Scientist: A lone tryptophan sits among the phenylalanines of this site, on a bacterial hemerythrin-like metal-binding protein. The binder is an 82-residue minibinder.

The target sequence is MALISWNESLSVGVDTFDDQHKVLIGHLNALHDAMRNGKSNEIITKVLDGLVKYTVYHFTSEEKAFEQYDYPDADKHKAEHQFFTQKAIDLQKQFQAGKLFISVDVLNFLMDWVQNHILGSDAAYRSFFAGKTVKAEE

The starting binder is QLSERERRERAFARRQLPIFERILRDSEERLRDYIRENFEDDDDDDDDSDAERADAILLLELRMFYIAMLRARVARLRAILA

The two are predicted to dock like this:
């Protein structure tokens, strides 16, 4: 599997988070394409930076909503966020340390992780946020 | 007798359980295949750099941790449905 295509099975019932998931998927697809197509280290660095920054933004957005509405499973969900964020940072650090080889298997693992996180943990909050207003961060 | 919240929780778990059981099974199989492919000795292959071996160990650790998370999720879903 090379790329994640958005489809309605990935919807979590919250428009703001669906839009953010589409953007996060876009960052992952861009990193995969840059690595597979042998793009320059400068380009890969920019794509990695974008992925890490957007990951932090998106997970913070969800976690603020969990806090605002007192979502019961927030702690377990945040632990999954911390895991993925740390692994994205670890990947960034390995690349910056002059390790030119970023395994396609590592990238595919991260893409599978995000897909399954959306299908499981994010889908679990669908009914909790029904009828609640979630606004995009500016 | 189940509350409305409990009924919704069980219905969600019933939909999720087969999905994550399949993901867990596939992830365990991939881990087993990965270990066989990357950590078996090969008399003809002494070309792996220290960086390539470090990357393989990193991915092994990622897969093991992810499988632990999947197992915990499947266990929670099974407990809800018990």
């Amino acid at each position: 599997m090379a790329l994640i295509s958005w489809n309605e099975s990935l919807s979590v019932g919250v428009d703001t988070f669906d839009d953010q998931h589409k953007v996060l998927i876009g960052h992952l697809n861009a990193l995969h394409d840059a690595m597979r197509n042998g793009k320059s280290n400068e380009i890969i660095t920019k794509v990695l930076d974008g992925l890490v920054k957007y990951t932090v933004y998106h997970f913070t957005s969800e976690e603020k909503a969990f806090e605002q509405y007192d979502y019961p499973d927030a702690d377990k969900h945040k632990a999954e966020h911390q895991f993925f964020t740390q692994k994205a940072i670890d990947l960034q650090k390995q690349f910056q340390a002059g390790k030119l080889f970023i395994s396609v298997d590592v990238l595919n693992f991260l893409m599978d992780w995000v897909q399954n996180h959306i299908l499981g943990s994010d889908a679990a909050y669908r009914s909790f946020f029904a009828g609640k207003t979630v606004k995009a961060e500016e | 007798q189940l509350s409305e919240r409990e009924r919704r929780e069980r219905a969600f778990a019933r939909r999720q359980l087969p999905i994550f059981e399949r993901i867990l099974r596939d992830s365990e199989e991939r881990l087993r295949d990965y270990i066989r492919e990357n950590f078996e000795d090969d008399d003809d292959d002494d070309d792996d750099s220290d960086a390539e071996r470090a990357d393989a160990i990193l991915l092994l650790e990622l897969r093991m941790f992810y499988i632990a998370m999947l197992r915990a999720r499947v266990a929670r879903l099974r407990a809800i449905l018990a």

Colleague: Every structure and effect on binding here is computed, and none is measured. That tryptophan is the target's Trp113, which meets binder helix 2 along with target Phe83 and Phe109. Helix 1 runs past target Asp112 to Ala124.

Scientist: What does the first round, Asp55Ser in binder helix 2, do?

Colleague: The aspartate only grazes target Lys99 and Phe101. Predicted affinity increases. Serine packs against Phe101 and hydrogen-bonds to its backbone, while neighboring binder residues gain contact with that loop. Removing a charge beside a hydrophobic loop probably helps. This becomes the parent sequence, which the next round builds on.

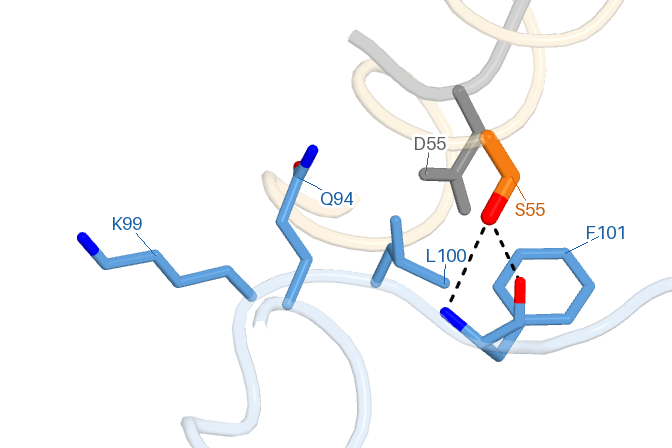
Asp55Ser near target Leu100 and Phe101, with the old side chain gray, the new one orange and target residues blue. These views use one predicted model apiece and draw its polar contacts as dashes; only those that persist from model to model count as bonds in the text.

Scientist: What about Glu52Gln, Phe65Glu and Met69Asp together?

Colleague: In helix 2, Glu52 rests on target Phe101, Phe65 on Phe83, and Met69 on Glu80 and Phe83. The set is predicted to impair binding and is dropped. Glu65 forms a salt bridge with target Lys87, but Gln52 nearly loses contact and Asp69 has no stable partner. A short acid near target Glu80 is a plausible culprit, though untested alone.

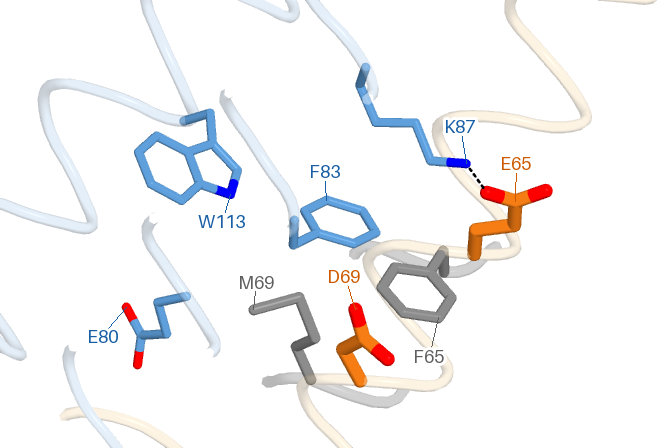
Phe65Glu and Met69Asp with target Glu80, Phe83 and Lys87.

Scientist: And Ala56Ile, in the same helix?

Colleague: Ala56 makes no lasting contact with the target. Predicted binding is improved, so the mutation stays. Isoleucine makes none either, and the contacts don't explain the gain.

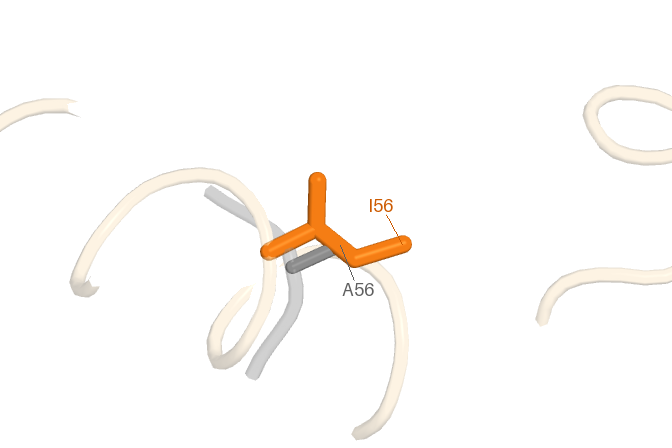
Ala56Ile, with no target residue near enough to draw.

Scientist: How does Leu58Phe fare?

Colleague: This helix 2 leucine touches only target Leu100. The mutation is predicted to boost binding greatly and joins the parent sequence. The ring reaches target Leu91, Leu100 and Val106, probably burying more of that hydrophobic patch.

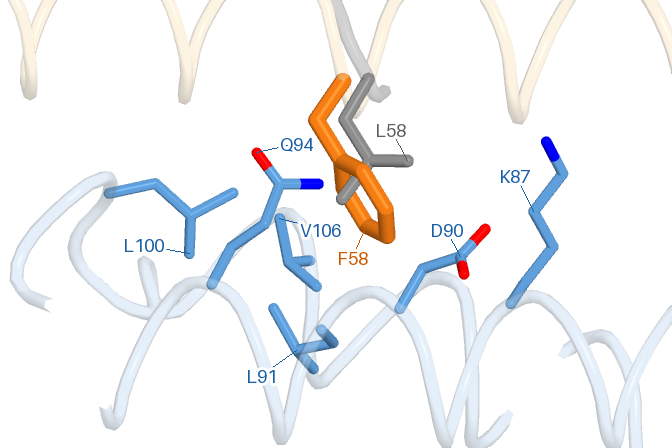
Leu58Phe with target Leu91, Leu100 and Val106.

Scientist: Next come Gln16Tyr, Ser55Ile and Arg63Val.

Colleague: Gln16, in helix 1, hydrogen-bonds to the backbone of target Leu119. Ser55 does likewise with Phe101, and Arg63 lies against Phe109. Predicted affinity decreases sharply, and the parent sequence stands. Ile55 packs against Leu100 and Phe101, but both hydrogen bonds vanish and Val63 falls out of contact. The losses may add up, and their shares can't be separated.

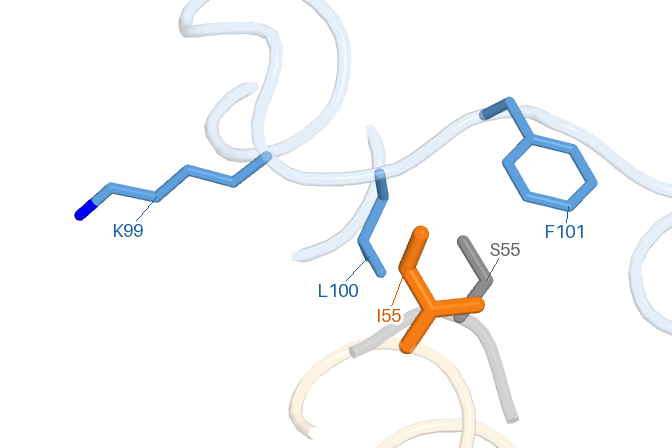
Ser55Ile with target Lys99, Leu100 and Phe101.

Scientist: What happens with Phe12Gln, Arg30Lys and Leu62Ala?

Colleague: In helix 1, Phe12 covers target Ala123 and Ala124, and Arg30 pairs with Asp112. In helix 2, Leu62 meets target Lys87 and Phe109. The trio is expected to enhance affinity and is carried forward. Lys30 and Ala62 keep their partners, while Gln12 hydrogen-bonds to the Ala124 backbone. That bond may contribute, although binder Gln16 and Tyr66 each lose one, and no single mutation can take the credit.

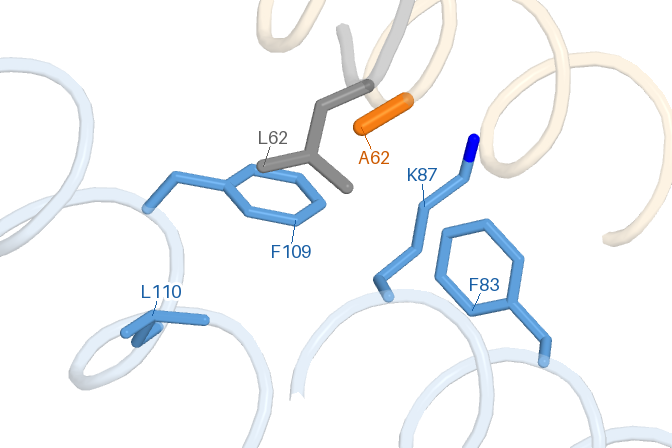
Leu62Ala with target Phe83, Lys87 and Phe109.

Scientist: Suppose we combine Gln12Lys, Phe58Tyr and Ala62Tyr.

Colleague: Gln12 and Ala62 have the contacts just described, and Phe58 now spans target Lys87, Asp90, Leu91, Leu100 and Val106. Predicted binding is much reduced, so none is kept. Lys12 loses its hold. Tyr58 hydrogen-bonds to the Lys87 backbone, and Tyr62 adds target Phe83 and Leu110. Two large rings may crowd each other, or their hydroxyls may be costly to bury.

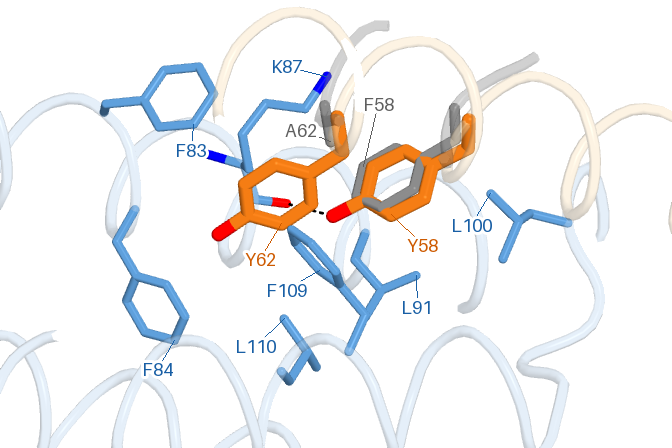
Phe58Tyr and Ala62Tyr with target Phe83, Lys87, Leu91 and Phe109.

Scientist: What about Ser55Ala on its own?

Colleague: The serine now hydrogen-bonds to target Ser103 and the Phe101 backbone. Predicted binding is essentially unchanged, and serine stays. Alanine gives up both bonds and nestles against target Leu100. This suggests that the earlier gain owes more to removing aspartate than to adding a hydroxyl.

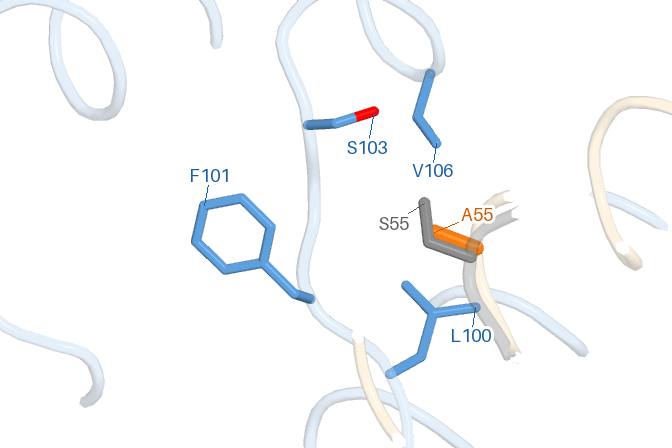
Ser55Ala with target Leu100, Phe101 and Ser103.

Scientist: And Leu59Lys, further along helix 2?

Colleague: Leu59 sits against target Asp105, Val106 and Phe109. The mutation is predicted to diminish binding severely and is discarded. The binder can no longer be placed reliably, so the new contacts are unknown. Burying a charge against Val106 and Phe109 probably costs more than pairing with Asp105 could repay.

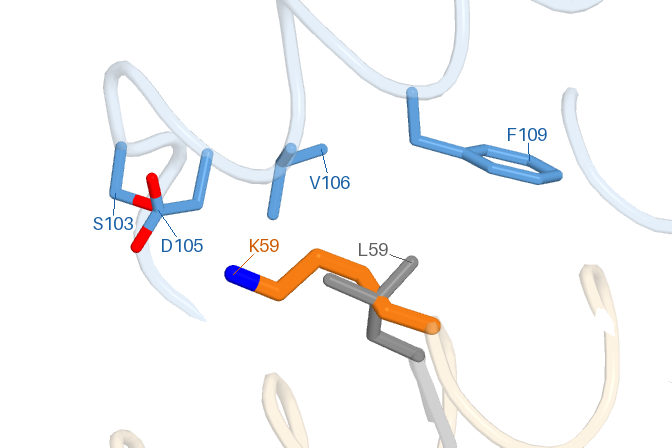
Leu59Lys with target Asp105, Val106 and Phe109.

Scientist: Over on helix 1, what does Ile23Met do?

Colleague: Ile23 leans on target Asn116. Predicted affinity hardly moves, so isoleucine remains. Methionine also reaches target Leu119, and binder Tyr66 regains its hydrogen bond to Asn116, but these additions apparently count for little.

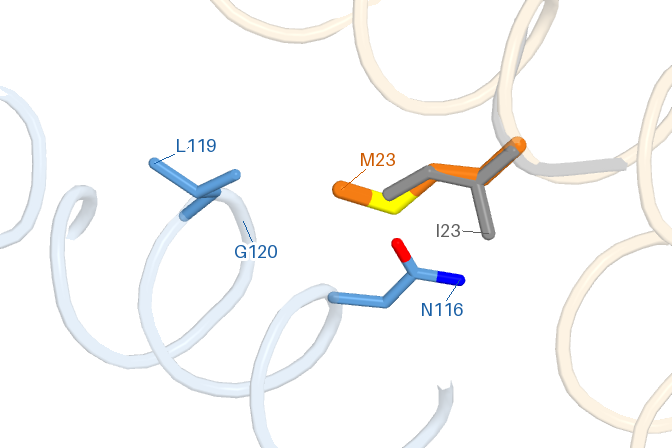
Ile23Met with target Asn116, Leu119 and Gly120.

Scientist: How about Tyr66Phe?

Colleague: This helix 2 tyrosine packs among target Phe83, Phe109 and Trp113. The mutation is expected to reduce affinity, and tyrosine is retained. Phenylalanine keeps Phe83 and Trp113 but loses Phe109. The hydroxyl may help seat the ring, though its bond to target Asn116 is absent from the current parent sequence.

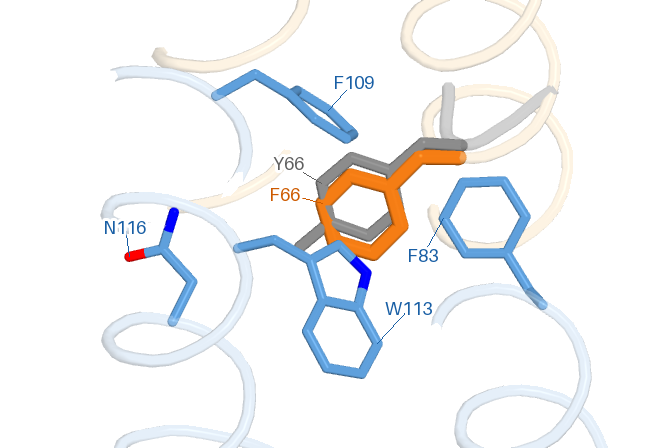
Tyr66Phe with target Phe83, Phe109, Trp113 and Asn116.

Scientist: Take Phe58Ser with Phe65Trp.

Colleague: Phe58 covers the patch around target Leu91, and Phe65 touches Phe83. Predicted affinity decreases steeply, and the pair is set aside. Ser58 only brushes target Lys87, Trp65 finds no new partner, and binder Tyr66 loses Phe83. Uncovering the hydrophobic patch with nothing to compensate is a likely cause, though the tryptophan may share the blame.

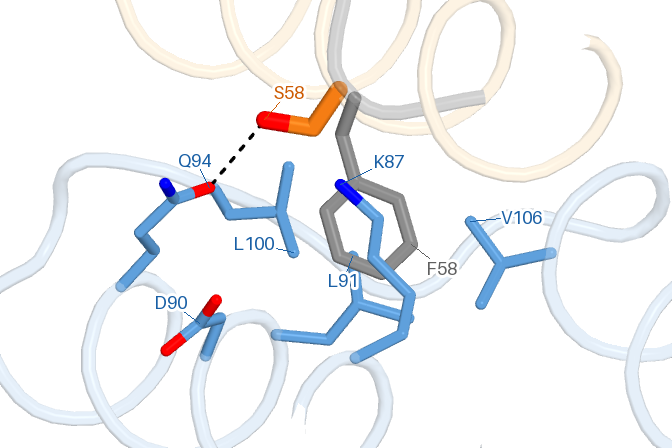
Phe58Ser with target Leu91, Leu100 and Val106.

Scientist: What about Ser27Gln with Phe65Glu?

Colleague: Ser27, in helix 1, has no regular partner, and Phe65 still touches target Phe83. This pair is predicted to improve binding and enters the parent sequence. Gln27 skims target Phe109, Asp112 and Asn116, and binder Tyr66 bonds to Asn116 again. Glu65 keeps Phe83 and adds the salt bridge to Lys87, a plausible but not isolated source of the gain. The second round's loss therefore probably comes from its other mutations.

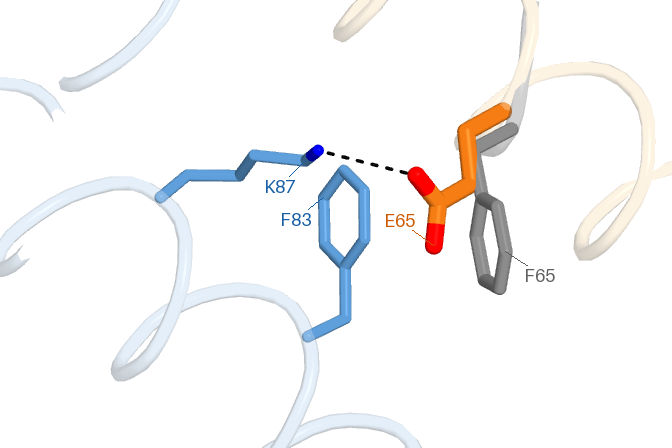
Phe65Glu with target Phe83 and Lys87.

Scientist: And Ala62Leu, the residue it starts with?

Colleague: Ala62 touches target Lys87 and Phe109. Predicted binding is about the same, so alanine stays. Leucine adds target Phe83, but binder Phe58 loses Lys87 and Val106, so the changes may cancel.

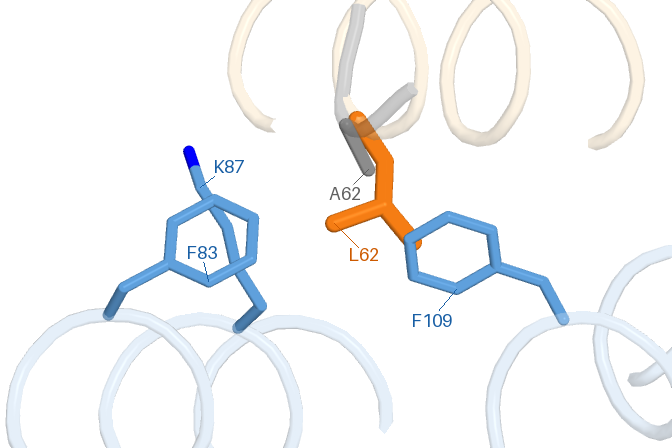
Ala62Leu with target Phe83, Lys87 and Phe109.

Scientist: Now Phe20Leu, Phe58Ala and Ala62Gly?

Colleague: Phe20, in helix 1, lies over target Gly120, Phe58 over the Leu91 patch, and Ala62 against Lys87 and Phe109. Predicted binding is reduced, and the set is left behind. Ala58 loses contact, while Leu20 and Gly62 keep only faint ones. Shrinking all three probably leaves too little packing, and glycine may also loosen the helix.

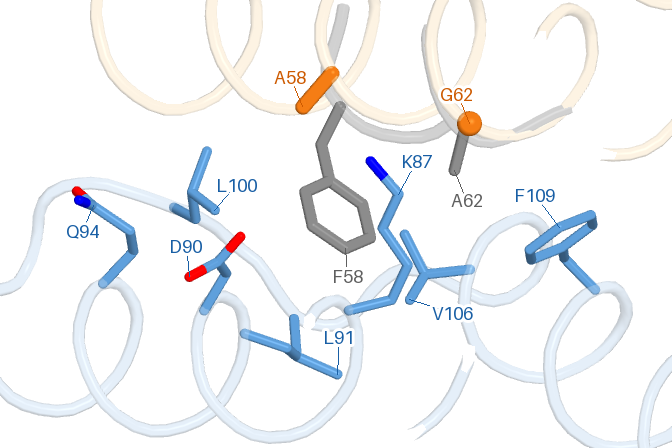
Phe58Ala and Ala62Gly with target Lys87, Leu91, Val106 and Phe109.

Scientist: What does Tyr34Phe do in helix 1?

Colleague: Tyr34 rests against target Asp105. There is no real change in predicted affinity, and tyrosine stays. Phenylalanine scarcely reaches Asp105, which suggests that this contact contributes little.

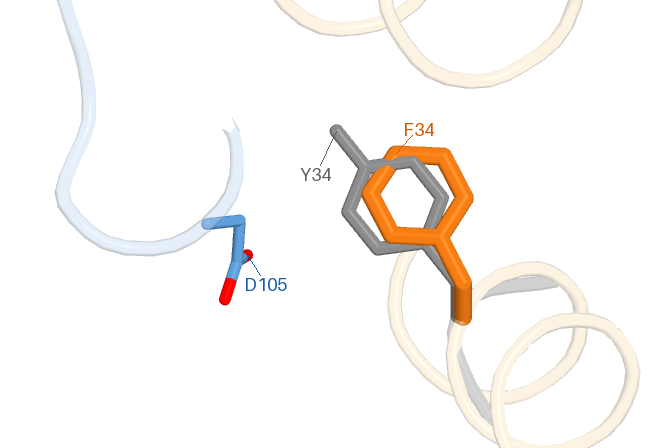
Tyr34Phe with target Asp105.

Scientist: And Ala62Phe?

Colleague: Again the alanine starts against target Lys87 and Phe109. Predicted binding holds level, so the parent sequence is unaltered. The ring adds target Phe83, Phe84 and Leu110, but binder Phe58 again loses Lys87 and Val106. Positions 58 and 62 seem to compete for space.

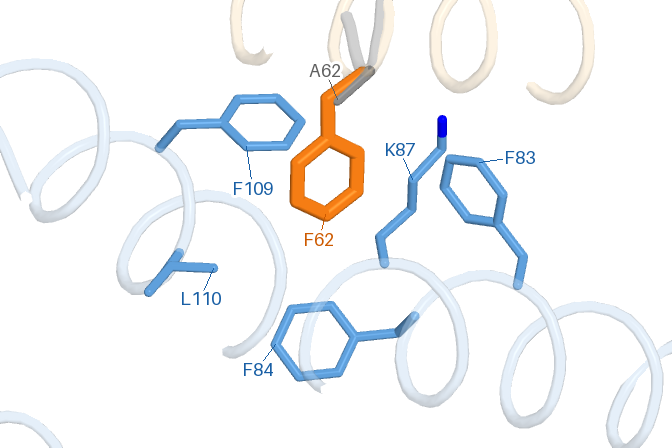
Ala62Phe with target Phe83, Phe84, Lys87, Phe109 and Leu110.

Scientist: What about Ser55Thr, Phe58Ala and Ala62Ile together?

Colleague: Ser55 bonds to target Phe101 and Ser103, Phe58 covers the Leu91 patch, and Ala62 meets Lys87 and Phe109. Predicted binding is roughly unchanged, and the set isn't adopted. Thr55 keeps the Phe101 bond, Ala58 just grazes Leu100, and Ile62 now reaches Leu91. Isoleucine may be making up for the missing ring, although threonine could contribute.

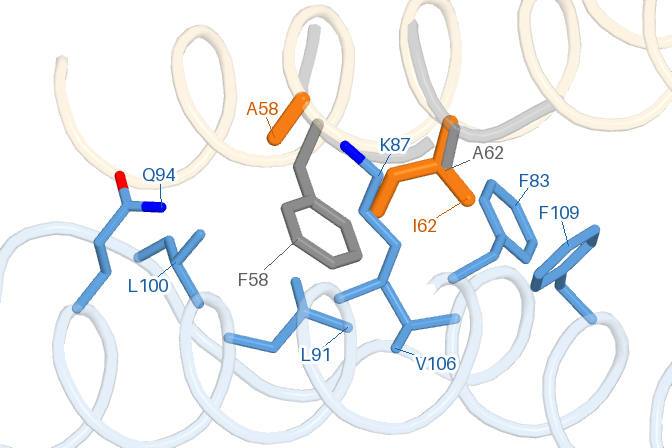
Phe58Ala and Ala62Ile with target Lys87, Leu91, Leu100 and Phe109.

Scientist: Which design comes out best overall?

Colleague: The one carrying Phe12Gln, Ser27Gln, Arg30Lys, Asp55Ser, Ala56Ile, Leu58Phe, Leu62Ala and Phe65Glu. Its predicted affinity is far above the starting binder's, and its interface is modelled with confidence.

Its sequence is QLSERERRERAQARRQLPIFERILRDQEEKLRDYIRENFEDDDDDDDDSDAERASIIFLLEARMEYIAMLRARVARLRAILA

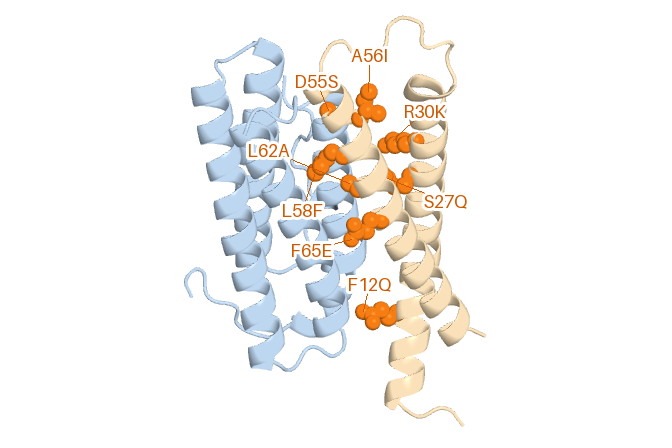
The final complex, with the target pale blue, the binder pale orange and the side chains that differ from the start as orange spheres.

Scientist: So what does this target want from a binder?

Colleague: The predictions favor a hydrophobic core on binder helix 2. That means Leu59 against target Val106 and Phe109, Tyr66 among Phe83, Phe109 and Trp113, and a side chain covering target Leu91. Phe58 provides that cover, with Ala62, Leu62 or Phe62 beside it, and Ile62 with Ala58 and Thr55 does about as well. Position 55 suits a small, uncharged residue beside the target's Phe101 loop.

Around the core, the favored design pairs binder Lys30, Glu65 and Arg73 with target Asp112, Lys87 and Glu80, and bonds Gln12 to the Ala124 backbone, though none of these is tested alone. The predictions argue against lysine at 59, aspartate at 55 and phenylalanine at 66. On evidence from combined mutations only, they also disfavor aspartate at 69, tyrosines at both 58 and 62, and small residues at both of those positions.